The target is an Hsp20/alpha crystallin family protein from Halobacteria, possibly a single domain of it. The site is a stretch of strands and adjoining loops, rich in acidic side chains around a few hydrophobic ones, with a helix alongside. The binder is a 117-residue nanobody. All structures and outcomes here are computed predictions, untested by experiment.

Target sequence: MEMPRQLRSAADRQEDVTITTRESDEGSEIIVDFGPGVEATLDRVGETAIVVAGDRQLEFDVPEDAREVTTNDGILIIKG

Starting nanobody, numbered sequentially rather than by an antibody scheme: QVQLQESGGGLVQPGGSLRLSCAASGSDIIYYTAGWYRQAPGKQREPVAISKSDDDTQYAEPVKGRFTISRDNAQNKVYLQMNSLKPEDTAVYYCWLHDSEYFRASWGQGTQVTVSS

Predicted starting complex, target first:
Amino acid sequence: MEMPRQLRSAADRQEDVTITTRESDEGSEIIVDFGPGVEATLDRVGETAIVVAGDRQLEFDVPEDAREVTTNDGILIIKG
Amino acid sequence: QVQLQESGGGLVQPGGSLRLSCAASGSDIIYYTAGWYRQAPGKQREPVAISKSDDDTQYAEPVKGRFTISRDNAQNKVYLQMNSLKPEDTAVYYCWLHDSEYFRASWGQGTQVTVSS
Repeated sequence: MEMPRQLRSAADRQEDVTITTRESDEGSEIIVDFGPGVEATLDRVGETAIVVAGDRQLEFDVPEDAREVTTNDGILIIKG
Repeated sequence: QVQLQESGGGLVQPGGSLRLSCAASGSDIIYYTAGWYRQAPGKQREPVAISKSDDDTQYAEPVKGRFTISRDNAQNKVYLQMNSLKPEDTAVYYCWLHDSEYFRASWGQGTQVTVSS
């Protein structure tokens, strides 16, 4: 599962946005943390995800092989 | 700093059409992802359509084949053509521009669309 370029750009340009990736026998995960105390919401329109996290808003292309895109407690999780 | 002003809402019968317009000022829309959200009474705001460029558009399932988002870069406007309108399309429609460079969005104040016989 490829990292969406928009998520990589957000993490590169903003110090309090971090990305962690995990690889396991069950698949891959991309975990995006928007910082402490931030609530995140997720909307999806077609192949595009829209995330609002605090005063940030970003959009990214959902990977074609992603099986799950969710938010929980200010964290965006993409499972492949 | 981009400012957005929607127009074109109104009352229309089921099966009718409306064209919403969103005038942008303060920057050129060519640099932004543009979109439309809607919020019906008692419901959460939901995305309707998004335009990443003239040739890259996405739609929510309930509106596919009926709604078309488009741009006029020369007039700095974003449009939503709504055809075959249904009562469930009744909502306030909001224009939206997203700056992916700074991860910020601008929103309009909304225009009411009411579909009722």

Each trial modifies the best design so far, called the parent, and substitutions carry forward only when they improve on it.

Trial 1 combines I50→F and K52→A in CDR2 with H98→Y and R104→N in CDR3. Binder I50 rests on target V45, K52 engages target T48 and D61, H98 lies along target Q57 to E59, and R104 pairs with target D55. This binder is predicted to underperform the parent. It has no reliable docked arrangement; removing both salt bridges may contribute, but the substitutions cannot be separated.

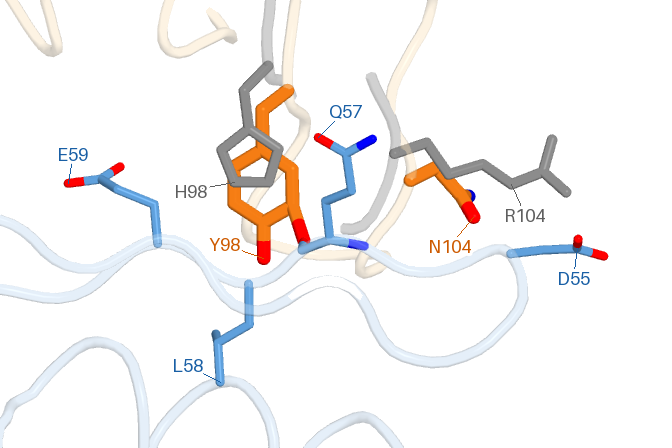
H98→Y and R104→N near target D55 and Q57 to E59, with old side chains gray, new ones orange and target residues blue. Only one of the repeated predictions is pictured each time, with dashes for its possible hydrogen bonds; some don't hold up in repeat predictions, and the text doesn't count them.

Trial 2 makes K52→R, replacing the lysine that hydrogen-bonds to target T48 and forms a salt bridge with target D61. The variant shows essentially unchanged predicted binding. Arginine gives up target T48 but pairs with both E59 and D61, plausibly an even trade on this acidic strand.

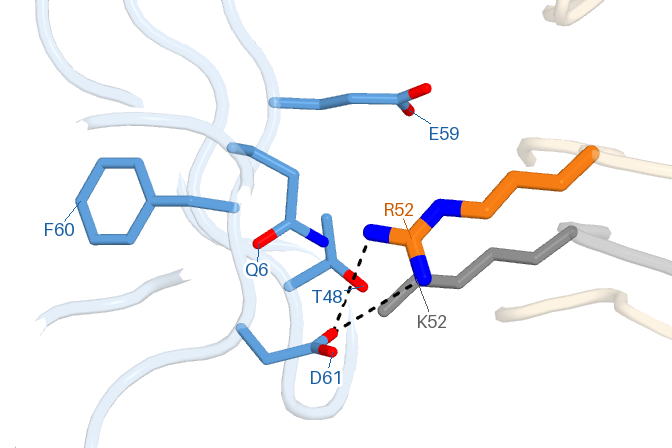
K52→R with target T48, E59 and D61.

Trial 3 brings K52→H, Q58→I, W96→L and E101→D. Besides the lysine's contacts, this involves Q58 against target V45 and the E47 backbone, W96 against target I50, and E101 paired with target R13. Once these are in the sequence, affinity is expected to be lower. No dependable pose emerges, though the shorter side chains may struggle to reach their partners.

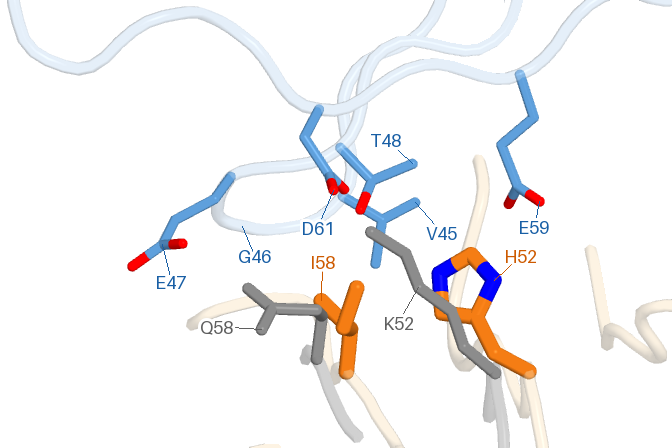
Q58→I and K52→H with target V45 to T48 and D61.

Trial 4 makes Q58→R, H98→Y, R104→S and A105→Q. The originals touch, respectively, target V45 and E47, the Q57 to E59 strand, D55, and Q57. Following these substitutions, the modelled complex is less stable. The binder's placement is too uncertain for contacts to explain why.

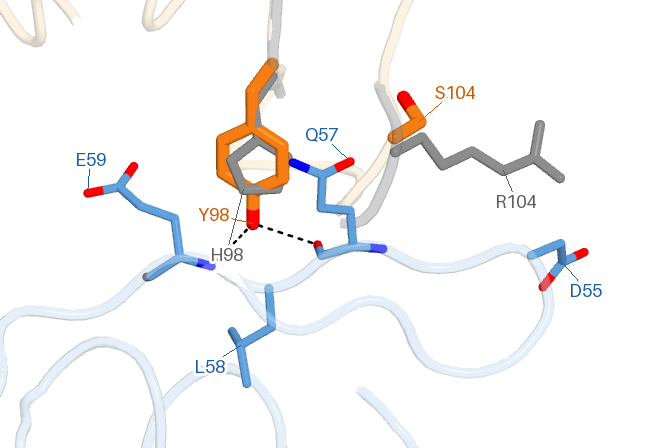
H98→Y and R104→S with target D55 and Q57 to E59.

Trial 5 makes I50→H, where the binder's isoleucine leans on target V45. The predicted affinity trails that of the parent. There is no trustworthy pose, but a polar ring is probably a poor replacement for an aliphatic side chain facing valine.

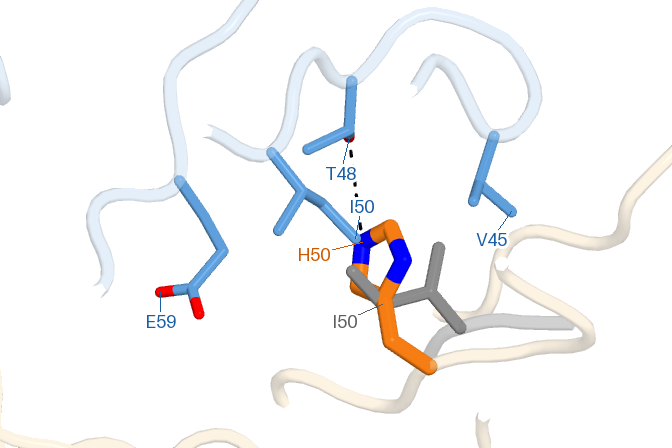
Binder I50→H with target V45, T48, I50 and E59.

Trial 6 makes A105→P, at a CDR3 alanine that sits against target Q57. The prediction suggests better binding, and this becomes the parent. Proline keeps that contact while the surroundings shift: binder I50 and W96 now reach target E59, W96 leaves target I50, and E101 loses its salt bridge. Since proline restricts the backbone, it may hold this version of the loop in a useful shape.

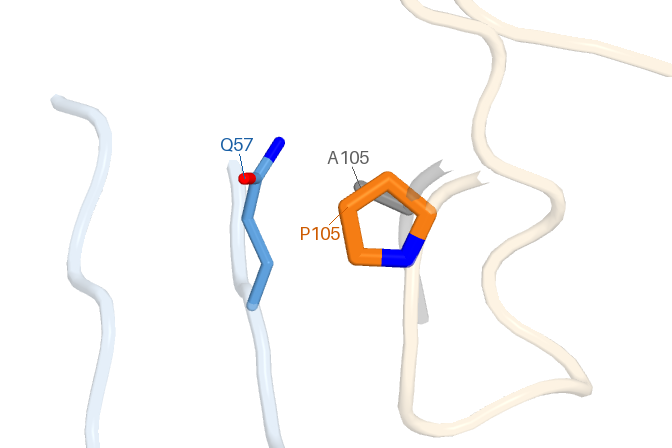
A105→P with target Q57.

Trial 7 makes E101→Y, at a glutamate that now only grazes target R13. The binder carrying it is predicted to fall far short of the parent. It finds no convincing pose, and losing so slight a contact hardly explains the drop.

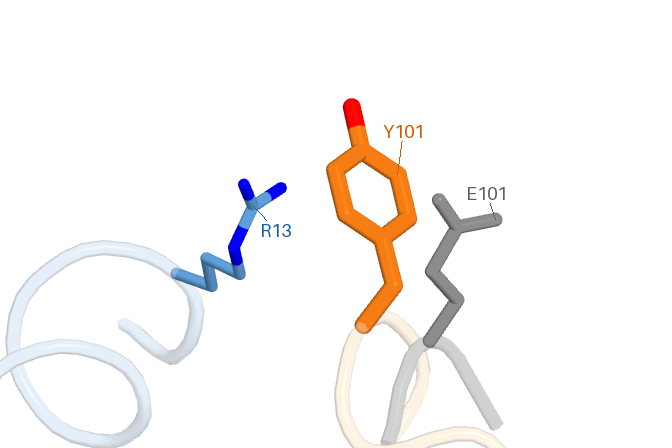
E101→Y with target R13.

Trial 8 combines Q58→D, H98→L, R104→P and P105→A. Q58 touches target V45 and E47, H98 hydrogen-bonds to target E59 and the Q57 backbone, R104 pairs with target D55, and P105 meets target Q57. The variant shows greatly reduced predicted binding. D58 adds a hydrogen bond to target T48, but L98 offers only packing and P104 scarcely reaches target D55. Lost polar contacts and a relocated proline could both be costly.

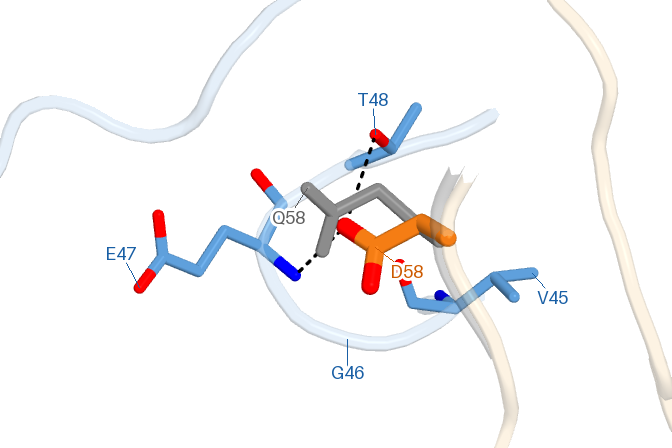
Q58→D with target V45, G46, E47 and T48.

Trial 9 combines D54→S, Q58→D, E101→Y and F103→Y. D54 has no lasting contact, Q58 touches target V45 and E47, and E101 grazes target R13. F103 lies against target Q14 and R56, pairing its backbone with target Q57. With these in the sequence, affinity is expected to be higher, and all four carry forward.

D58 now hydrogen-bonds to target T48 and the E47 and T48 backbone, Y101's backbone bonds to target Q14, and Y103 extends its packing to target A10 and L58. Both loops seem better anchored, although no single substitution can yet take credit. Y101, damaging alone, is accommodated in this company.

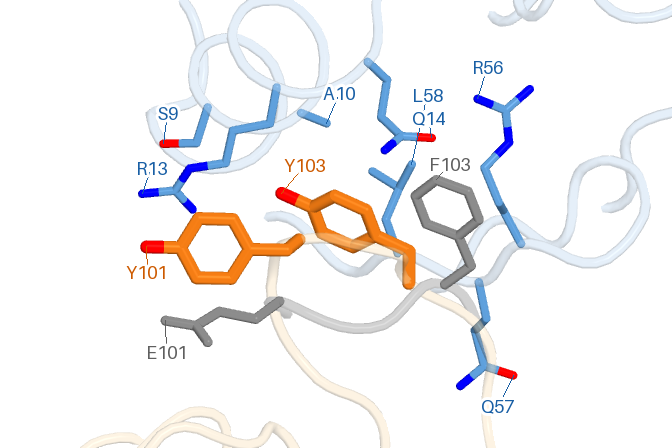
F103→Y and E101→Y with target A10, R13, Q14 and R56 to L58.

Trial 10 makes Y103→F, removing the hydroxyl from the ring lodged among target A10, Q14, R56 and L58. The resulting complex is predicted to be much less stable. Phenylalanine keeps the backbone pairing but loses target A10 and L58, and CDR2 loosens at target T48. The hydroxyl probably helps seat the ring between helix and strand in this parent.

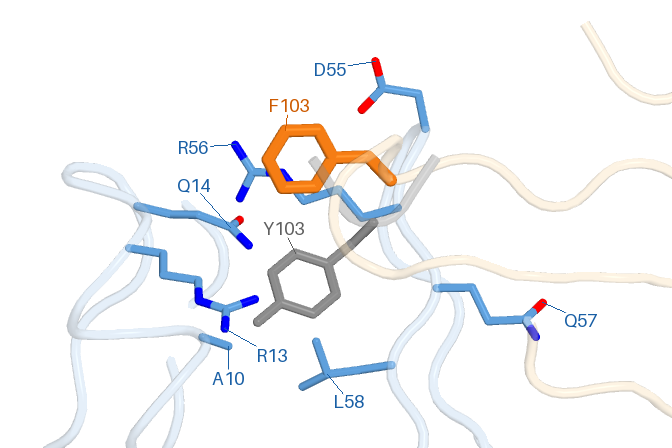
Y103→F with target A10, Q14 and R56 to L58.

Trial 11 brings D58→S, Y59→P, Y102→N and R104→H. D58 holds the target's G46 to T48 turn, Y59 pairs backbones with target G46, Y102 brushes target Q14 and R56, and R104 pairs with target D55. The computed affinity trails the parent's. The hydrogen bonds from positions 58 and 59 vanish, as does the salt bridge. Likely reasons are that proline lacks a backbone NH, serine is short and histidine is mostly uncharged.

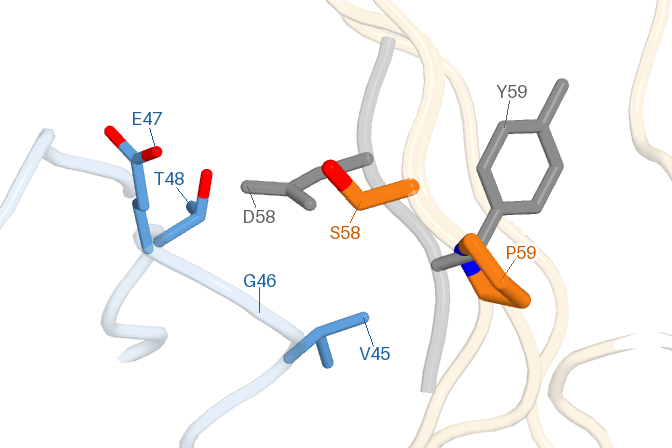
D58→S and Y59→P with target V45 to T48.

Trial 12 makes K52→E, W96→N, S100→D and P105→Q. The originals contact, respectively, target T48 and D61, E59, R13, and Q57. Modelling suggests far poorer binding, with no settled pose. A glutamate facing target D61 should be repelled, though the other substitutions may share the blame.

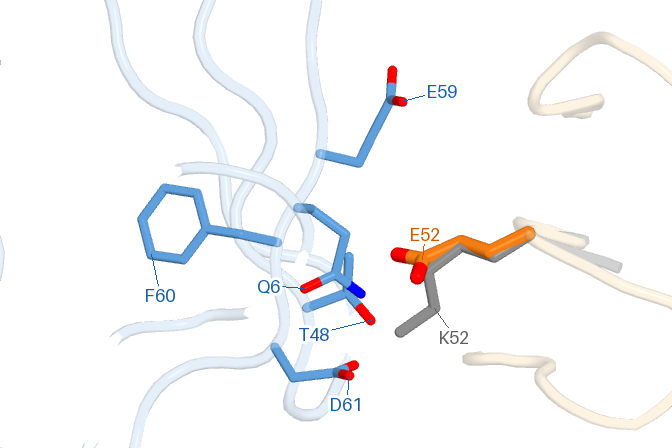
K52→E, laid onto the parent's pose, with target T48, E59 and D61.

Trial 13 makes R104→K, at the arginine that lies against target D55 and forms a salt bridge with it. This binder is predicted to underperform the parent. Lysine hardly reaches the aspartate, and D58 and Y101 also lose hydrogen bonds. Keeping the charge is apparently insufficient unless the loop delivers it to its partner.

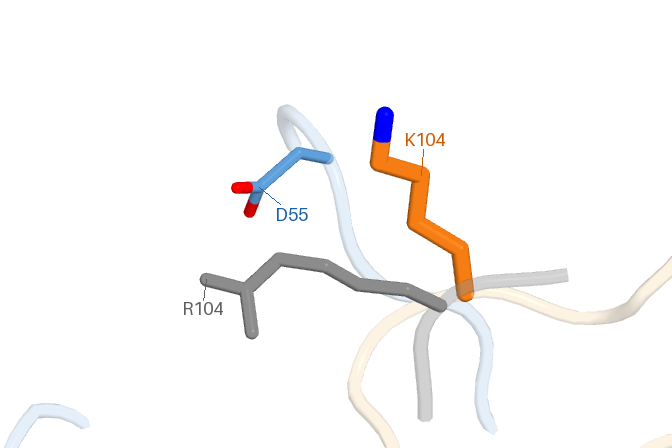
R104→K with target D55.

Trial 14 combines H98→L, Y103→F, R104→P and P105→A. These CDR3 residues together cover target D55 to E59, with Y103 also reaching the helix. The variant shows sharply reduced predicted binding. No reliable contacts can be read, but the result is consistent with trials 8 and 10, which contain these substitutions between them.

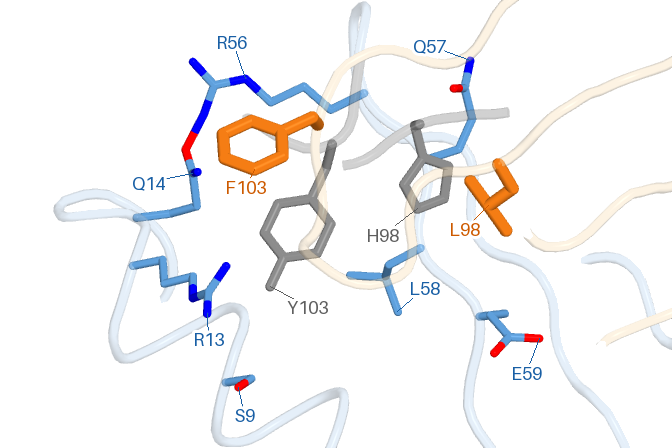
Y103→F and H98→L with target R13, Q14 and R56 to E59.

Trial 15 brings S53→T, H98→S, S100→V and Y103→F. S53 has no persistent contact, H98 hydrogen-bonds to target Q57 and E59, S100's backbone bonds to target R13, and Y103 spans helix and strand. Once these are in place, affinity is expected to be about the same, so the parent stays. S98 preserves both hydrogen bonds, while V100 loses its contact. Here F103 does reach target A10 and L58, which may explain why it is tolerated better than in trial 10.

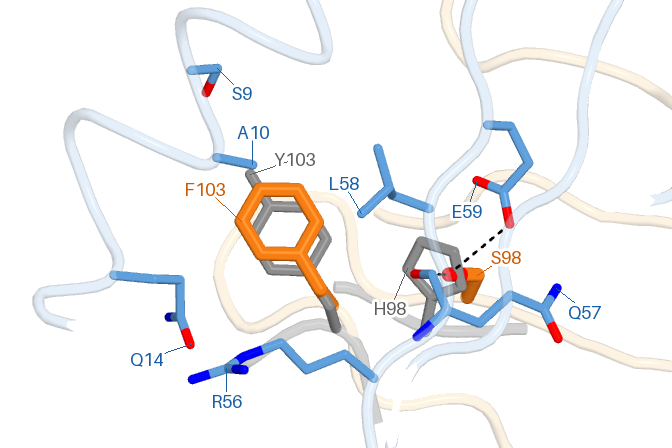
Y103→F and H98→S with target A10, Q14 and Q57 to E59.

Trial 16 combines D56→S, H98→L, Y103→H and P105→A. Binder D56 sits near the like charge of target D61, and the other three all contact target Q57, with Y103 also against the helix. Following these substitutions, the modelled complex is less stable. The charge conflict goes, but H103 loses target Q14, L98 drops histidine's hydrogen bonds, and framework Y37 loses its bond to target D43. Those losses may outweigh the relief.

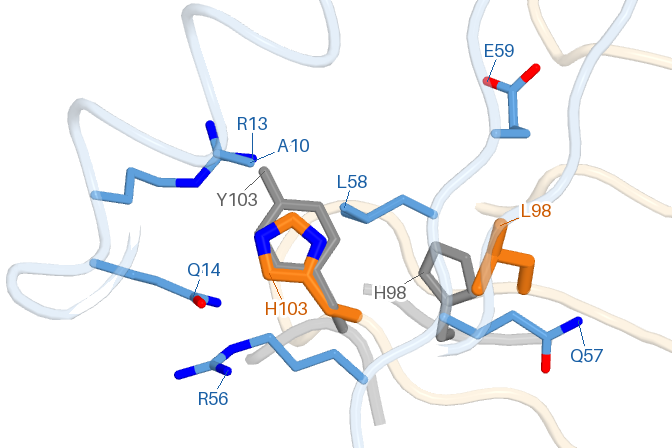
Y103→H and H98→L with target A10, Q14 and R56 to E59.

Trial 17 makes Y59→K, Y101→H, Y103→F and P105→L. The tyrosines use their backbones to bond to target G46, Q14 and Q57, respectively, and P105 rests on target Q57. The predicted affinity falls far below the parent's. K59 keeps its backbone bond and H101 finds target R13, but F103 loses its strand pairing and R104 its salt bridge, suggesting that CDR3 has slipped.

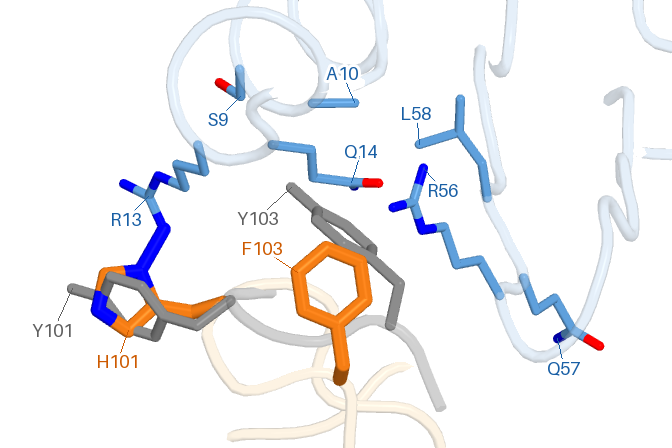
Y103→F and Y101→H with target R13, Q14, R56 and Q57.

Trial 18 makes P105→A alone, removing the ring that sits against target Q57. The calculation suggests much poorer binding. Alanine only skims that glutamine, Y101 loses its bond to target Q14, and R104 no longer lies snugly on target D55. This supports a role for proline in shaping the parent's loop.

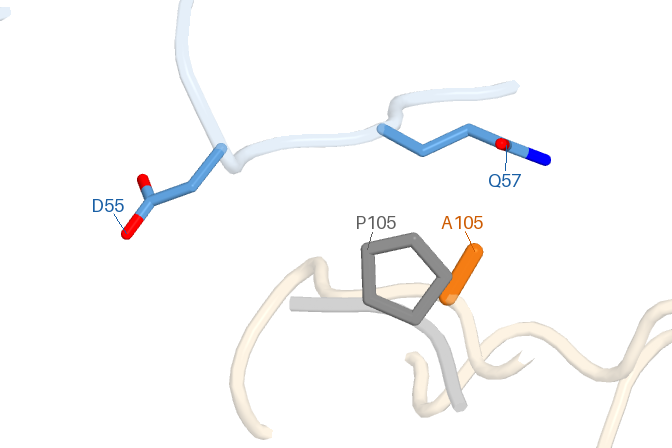
P105→A with target D55 and Q57.

Trial 19 combines H98→L, S100→N, R104→K and P105→A. H98 hydrogen-bonds to target Q57 and E59, S100's backbone bonds to target R13, R104 pairs with target D55, and P105 touches target Q57. The binder carrying these is predicted to outperform the parent, and replaces it.

L98 lies along target Q57 to E59, N100 keeps the backbone bond, and A105 stays against target Q57. K104 now makes both a salt bridge to target D55 and a hydrogen bond to its backbone. In CDR1, T33 gains a hydrogen bond to target E59, while Y37 switches from target D43 to Q57. K104 and A105 are each unfavorable alone, so L98, N100 or their joint presence probably lets the loop settle differently.

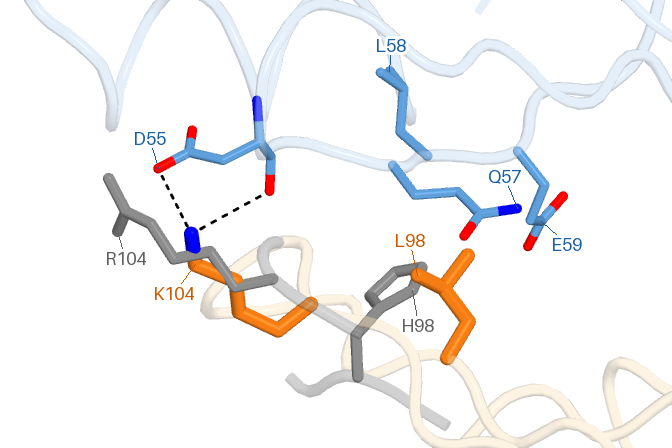
H98→L and R104→K with target D55 and Q57 to E59.

The trial 19 design is the best overall, with far better predicted binding than the start. It carries D54→S, Q58→D, H98→L, S100→N, E101→Y, F103→Y and R104→K, with position 105 back to alanine.

Final sequence: QVQLQESGGGLVQPGGSLRLSCAASGSDIIYYTAGWYRQAPGKQREPVAISKSSDDTDYAEPVKGRFTISRDNAQNKVYLQMNSLKPEDTAVYYCWLLDNYYYKASWGQGTQVTVSS

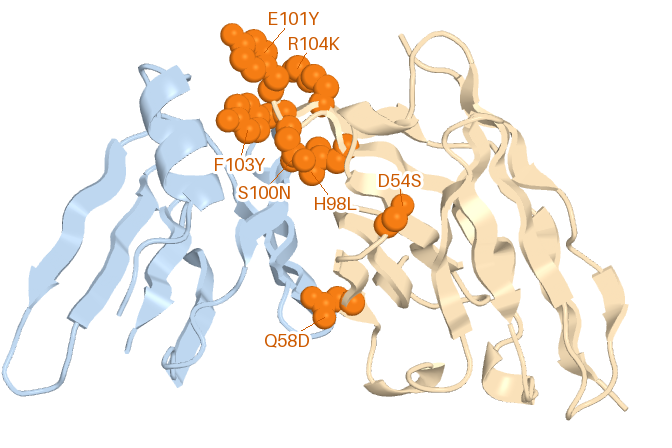
The final complex, with the target pale blue, the binder pale orange and side chains that differ from the start as orange spheres.

The predictions favor a binder whose CDR3 lies along target D55 to E59. Position 103 wants an aromatic ring, preferably tyrosine, that reaches target A10, Q14 and L58 while its backbone pairs with target Q57. Position 104 wants a positive side chain that actually meets target D55. Histidine, serine or leucine can serve at 98, and proline or alanine at 105, but only with suitable neighbors, so these are best judged in combination.

Outside CDR3, the predictions favor lysine or arginine at 52 facing target D61, aspartate at 58 hydrogen-bonding to the turn at target E47 and T48, and isoleucine at 50, which joins binder P47 and W96 in covering target V45 and I50. They argue against histidine at 50 and, on the weaker evidence of combined substitutions, against removing the positive charge at 52 or 104 or placing proline at 59 or 104.